# An antibody Fv against a bacterial Rieske domain-containing protein

The surface covered by this antibody Fv, on a bacterial Rieske domain-containing protein, consisted mostly of loops rich in arginines and acidic residues. Beside them, strands presented a hydrophobic patch of methionine, leucine and isoleucine. All structures and binding effects described here were computed, and none should be taken as an experimental result.

Target sequence: MTGAEKGWTLRPQAPSIGTVLGPIGQWADGAAREFVFGAGLNAFRMLVVRKGSRVFGYVNLCPHYSLPLNVRADEFLSRDGARIMCRRHLAIFTVEDGMCIDGACIGAALDCVPLQIDPEGQVVIG

Starting design: VH: EVQLVQSGAEVKKPGASVKVSCKASGYTFTHYSIHWVRQAPGQGLEWIGYIKLRSGEPTYRRKFQGRVTMTADTSTSTVYMELSSLRSEDTAVYYCAREGDNDFIDYLAYWGQGTLVTVSS VL: DVQVTQSPSSLSASVGDRVTITCRSSQSVANLAGLNFLSWYLHKPGKAPQLLIYEASTRASGVPDRFSGSGSGTDFTLTISSLQPEDFATYYCQQSLSDPWTFGQGTKVEIK

Numbering is sequential along each chain and follows no antibody scheme. Binder residues are labelled heavy or light, and unlabelled residues belong to the target.

At the start, heavy CDR3 met Arg72, Arg79 and Arg87 with acidic side chains and laid heavy Phe104 against Met85, Leu90 and Ile92. Light CDR1 ran along Arg87 to Leu90. Each trial was compared with the reference, meaning the best design up to that point.

## 1. Light D99R

Light D99R, compared with the starting design, produced looser predicted binding. Light Asp99, in CDR3, had only grazed Arg72, and its replacement could not be placed reliably. A positive charge near that arginine may have been repelled. The change was dropped.

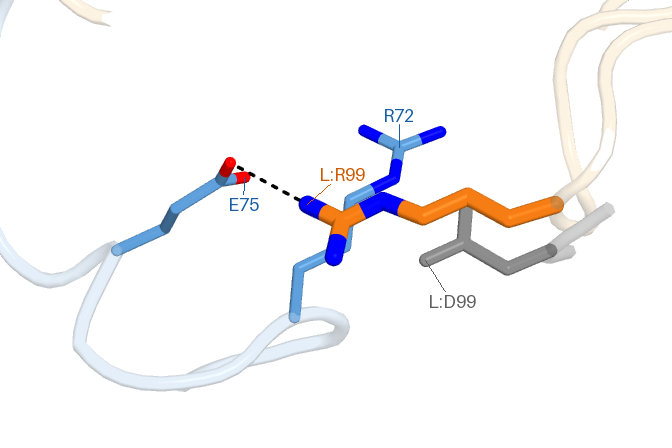
Light D99R is shown with target Arg72 and Glu75, with the old side chain in gray, the new one in orange and target residues in blue. Dashes in these pictures mark polar contacts in a single prediction; the text counts only contacts that most of the models share.

## 2. Light L97Y

The light L97Y variant's predicted affinity seemed about the same as the reference's. Leucine and tyrosine alike only brushed Val71 from this CDR3 position, so the ring apparently found little extra surface to cover. Elsewhere, heavy Lys52 came to rest against Glu75. The reference stayed as it was.

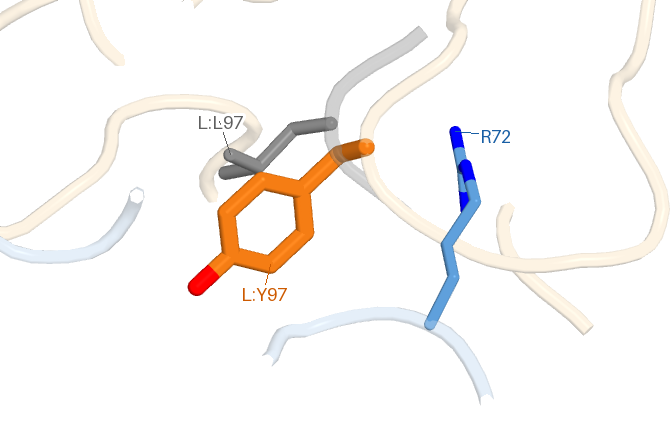
Light L97Y is shown with target Arg72.

## 3. Heavy D103Y

Heavy D103Y was, in summary, a large predicted setback. Heavy Asp103, in CDR3, had nestled against Ser78 and Met85, hydrogen-bonding to the backbone of Arg79 and, through its own backbone, to Arg87. The tyrosine's position was uncertain. A bulky, neutral ring probably could not reproduce the close polar fit of a short carboxylate. The aspartate was kept.

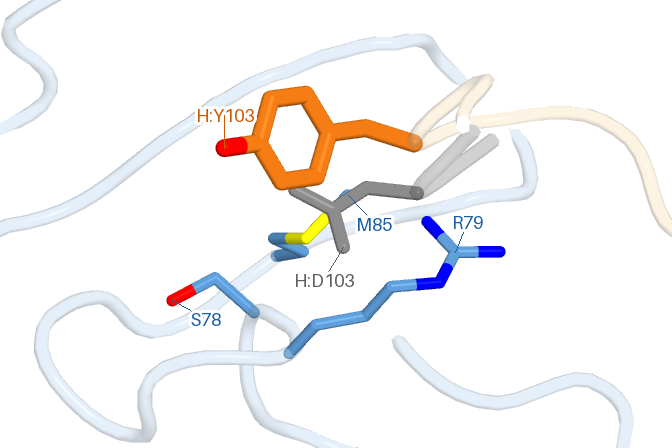
Heavy D103Y is shown with target Ser78, Arg79 and Met85.

## 4. Heavy E57R and light W101Y

On this prediction, heavy E57R with light W101Y made binding stronger. Heavy Glu57, in CDR2, had held a negative charge near Asp74, whereas the arginine lightly touched Ala73 and Asp74. In CDR3, light Tyr101 only skimmed Arg72, where the tryptophan had packed. Heavy Lys52 traded a hydrogen bond to the Ala73 backbone for packing and a salt bridge with Glu75, and heavy Asp103 gained a salt bridge with Arg79.

Relief of charge repulsion was a plausible cause, although the trial did not separate the changes. Both were carried into the new reference.

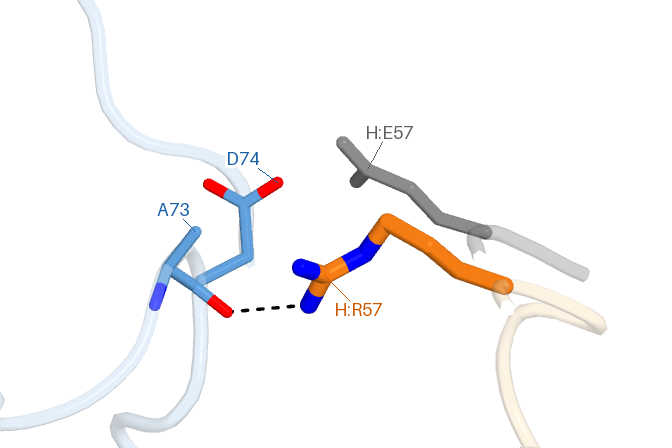
Heavy E57R is shown with target Ala73 and Asp74.

## 5. Heavy D103N and F104L

The expected effect of heavy D103N with F104L on affinity was strongly detrimental. Heavy Asp103 had engaged both the charge and the backbone of Arg79, while heavy Phe104 had covered Met85, Leu90 and Ile92. Neither replacement could be positioned with confidence. Asparagine lacks the charge and leucine the broad aromatic face, so either loss, or both, could have been responsible. The pair was discarded.

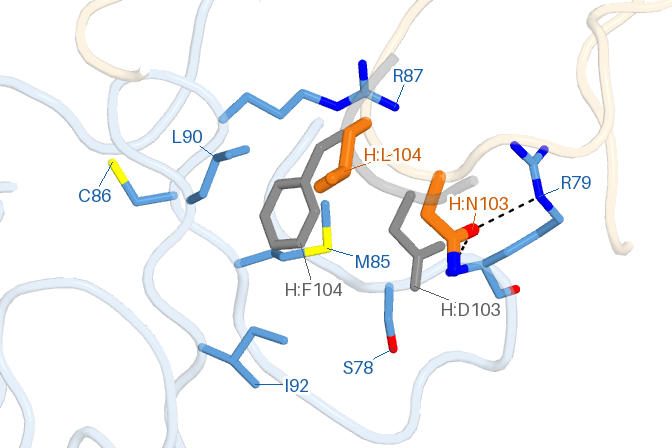
Heavy D103N and F104L are shown with target residues including Arg79, Met85, Arg87, Leu90 and Ile92.

## 6. Heavy R54A

Heavy R54A, set against the reference, produced far looser modelled binding. From CDR2, heavy Arg54 had lain against Gly30 and Ala31 and hydrogen-bonded to the Arg79 backbone. The alanine had no dependable placement, but a methyl group offers neither that reach nor a hydrogen-bond donor, which likely explained the loss. The arginine stayed.

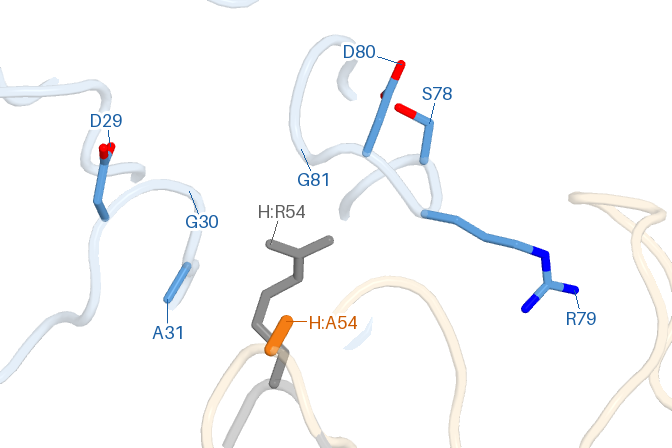
Heavy R54A is shown with target residues including Gly30, Ala31 and Arg79.

## 7. Light D99N

The light D99N variant's computed affinity appeared far lower than the reference's. In this reference, light Asp99 formed a salt bridge with Arg72, while the asparagine's position was unresolved. Because asparagine is nearly the same size but neutral, the result pointed to the negative charge, consistent with the earlier loss from arginine here. The change was rejected.

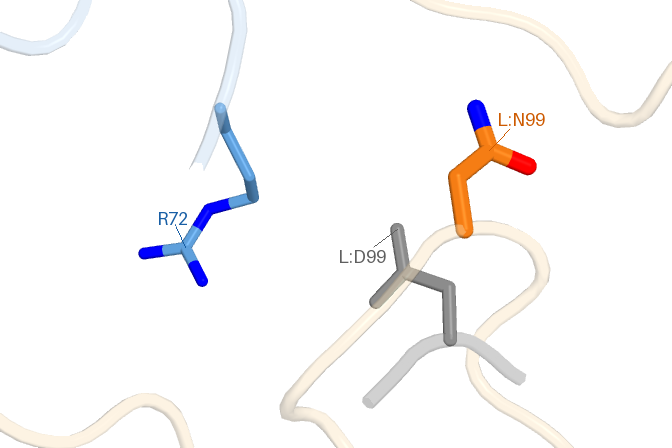
Light D99N is shown with target Arg72.

## 8. Heavy R54A and light V29I

Heavy R54A with light V29I amounted to a large predicted setback. The side chain that had reached Gly30, Ala31 and the Arg79 backbone was again removed, while light Val29, in CDR1, had made no consistent target contact. Neither new residue was placed reliably. Since heavy R54A alone had been very costly, the trial showed only that the isoleucine did not rescue it. Neither change was kept.

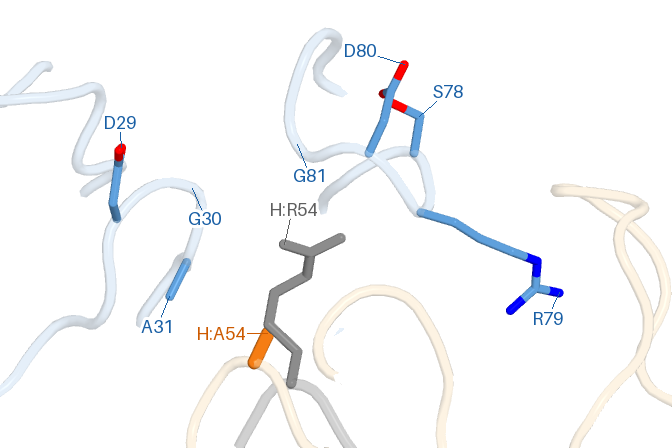
Heavy R54A is shown with target Asp29 to Ala31 and Ser78 to Gly81.

## 9. Heavy Y50D, D101G and N102E, and light F37R

As predicted, binding was weaker with heavy Y50D, D101G and N102E plus light F37R. Heavy Tyr50, in CDR2, had brushed Arg72 and Glu75. The aspartate formed a salt bridge with the former but brought like charge near the latter. In CDR3, heavy Gly101 grazed Arg79 as its predecessor had, and heavy Glu102 lacked the asparagine's backbone hydrogen bond to Arg79. Light Arg37, in CDR1, lost the phenylalanine's faint contact with Arg87.

Despite gains elsewhere, including a hydrogen bond from light Tyr101 to Arg72, the salt bridges from heavy Asp103 to Arg79 and heavy Asp106 to Arg72 disappeared. Disturbing heavy CDR3 may have outweighed the gains, though no single change could be blamed. The set was dropped.

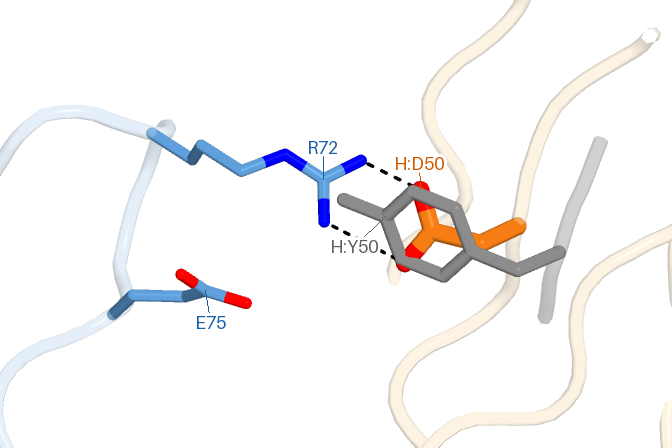
Heavy Y50D is shown with target Arg72 and Glu75.

## 10. Heavy K52Y and R57V, and light F37W and Y101W

For heavy K52Y and R57V with light F37W and Y101W, the expected effect on affinity was beneficial. Heavy Tyr52 kept the lysine's packing against Glu75 without its salt bridge, and heavy Val57 lost the slight contact with Ala73 and Asp74. Light Trp37 settled against Val71, whereas the phenylalanine had grazed Arg87. The restored light Trp101, like the tyrosine, only skimmed Arg72.

Heavy Tyr50 now leaned on Arg72 and hydrogen-bonded to Glu75. Heavy Glu99 gained a salt bridge with Arg72 as light Asp99 lost its own, and heavy Asp103 lost its bridge to Arg79. A better aromatic fit along this target loop may have offset the losses, but the credit belonged to the group, which became part of the new reference.

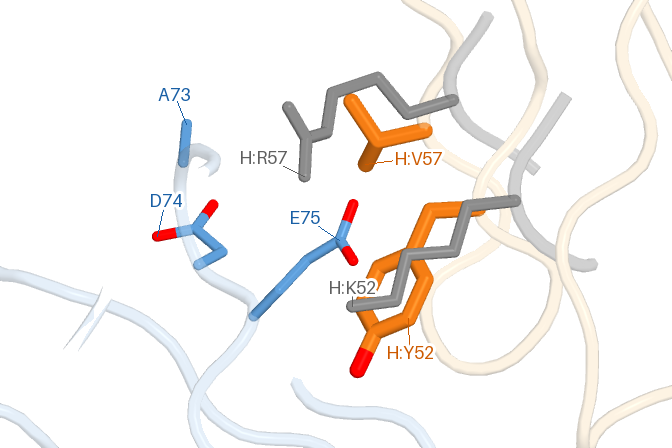
Heavy K52Y and R57V are shown with target Ala73, Asp74 and Glu75.

## 11. Heavy H31V and R54K

Heavy H31V with R54K produced looser predicted binding than the reference. Heavy His31, in CDR1, had rested on Arg79 and Asp80, while valine reached only Arg79. Heavy Lys54 retained a hydrogen bond to the Gly30 backbone but lost the one to the Arg79 backbone, along with the packing against Gly30 and Ala31. Heavy Tyr50 also lost its hydrogen bond to Glu75.

Lysine's amine probably could not span separate backbone segments as arginine's flat guanidinium group had, although the valine may also have contributed. Neither change was retained.

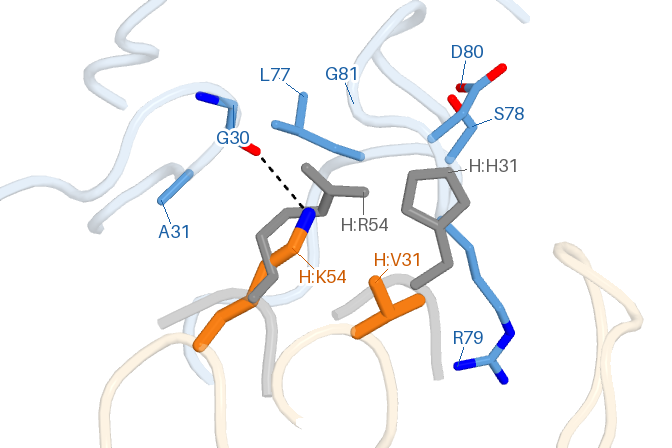
Heavy R54K and H31V are shown with target residues including Gly30, Ala31, Arg79 and Asp80.

## 12. Heavy S33R and light N31E

With heavy S33R and light N31E, modelled affinity seemed far lower than the reference's. Both sat in the CDR1 of their chains. Heavy Ser33 had scarcely reached Arg72, and the arginine formed a salt bridge with Glu75 but approached the positive Arg79. Light Glu31 exchanged the asparagine's hydrogen bond to the Arg87 backbone for contact with Val71 and a salt bridge with Arg88.

Heavy Tyr50 lost its hold on Arg72 and Glu75, and heavy Glu99 its bridge to Arg72. The new salt bridges apparently did not repay the repulsion and the displaced contacts. Both changes were dropped.

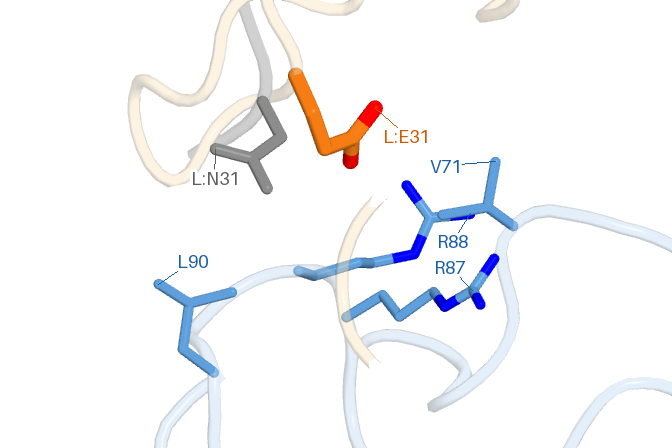
Light N31E is shown with target Val71, Arg87, Arg88 and Leu90.

## 13. Heavy V57R

Heavy V57R was, in summary, a predicted improvement. The valine had made no lasting target contact, whereas the longer, positive arginine formed a salt bridge with Asp74. Nearby, heavy Tyr50 packed against Glu75, the backbone of light Ser96 hydrogen-bonded to Arg72, and light Asp99 replaced heavy Glu99 as a salt-bridge partner of Arg72.

This isolated change supported a positive charge opposite Asp74 and suggested that trial 10 had gained in spite of its valine. The variant became the reference.

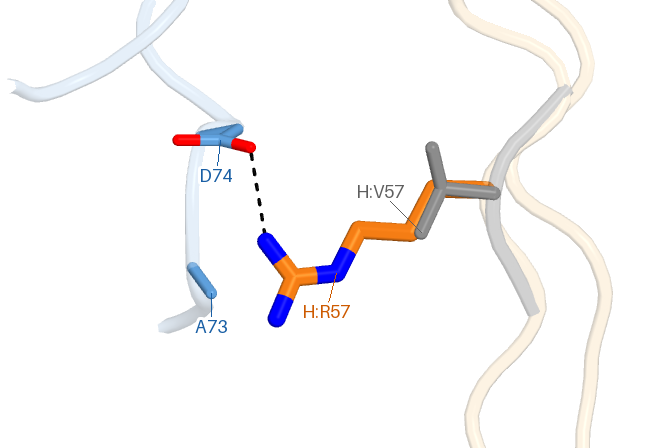
Heavy V57R is shown with target Ala73 and Asp74.

## 14. Light W37E

On this prediction, light W37E left binding about the same. The tryptophan's packing against Val71 disappeared, and the glutamate found no regular partner. Heavy Tyr50 lost its packing against Glu75, and light Asn31 its hydrogen bond to the Arg87 backbone. In return, heavy Glu99 regained a salt bridge with Arg72, and heavy Asp106 no longer sat near the like charge of Glu75. These shifts may have cancelled out. The reference was kept.

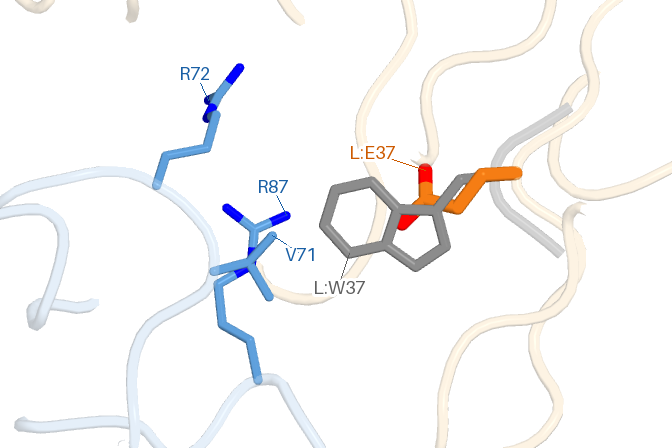
Light W37E is shown with target Val71, Arg72 and Arg87.

## The resulting design

The best design came from trial 13 and was predicted to bind far better than the start. It differed by heavy K52Y, heavy E57R and light F37W, and its interface was modelled with confidence.

Final design: VH: EVQLVQSGAEVKKPGASVKVSCKASGYTFTHYSIHWVRQAPGQGLEWIGYIYLRSGRPTYRRKFQGRVTMTADTSTSTVYMELSSLRSEDTAVYYCAREGDNDFIDYLAYWGQGTLVTVSS VL: DVQVTQSPSSLSASVGDRVTITCRSSQSVANLAGLNWLSWYLHKPGKAPQLLIYEASTRASGVPDRFSGSGSGTDFTLTISSLQPEDFATYYCQQSLSDPWTFGQGTKVEIK

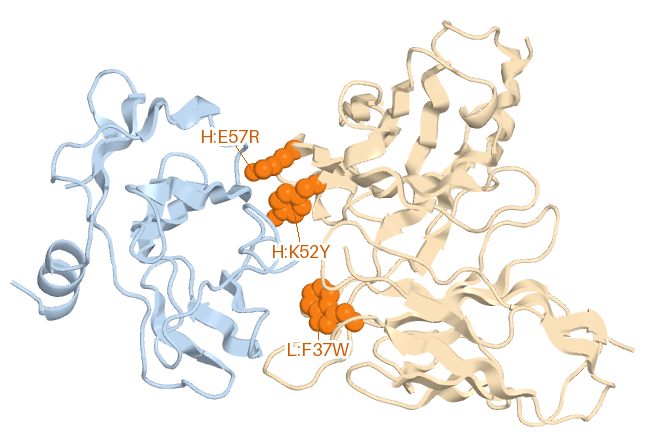
The whole final complex is shown with the target in pale blue, the binder in pale orange and the side chains that differ from the start as orange spheres.

## What this target wanted from a binder

The predictions favored acidic side chains facing the target's arginines: heavy Glu99 at Arg79, heavy Asp106 among Arg72, Arg79 and Arg87, and light Asp99 at Arg72. They also favored a short carboxylate at heavy 103 and an arginine at heavy 54, both bonded to target backbone, and an arginine at heavy 57 opposite Asp74. Single changes supported light 99 and heavy 54, 57 and 103, while the case for the others rested on modelled contacts.

Around this polar core, the favored design placed heavy Phe104 on the hydrophobic patch, heavy Tyr50 and Tyr52 against Glu75, and light CDR1 along the backbone of Arg87 and Arg88. Light 37 and light 97 tolerated the single changes tried there.

The predictions argued against neutralizing or reversing the charge of light Asp99, putting a bulky ring at heavy 103, or shortening heavy Arg54. Less directly, they disfavored new salt bridges that brought like charges together or displaced existing contacts, a ready hazard where Arg72, Glu75 and Arg79 lay so close together.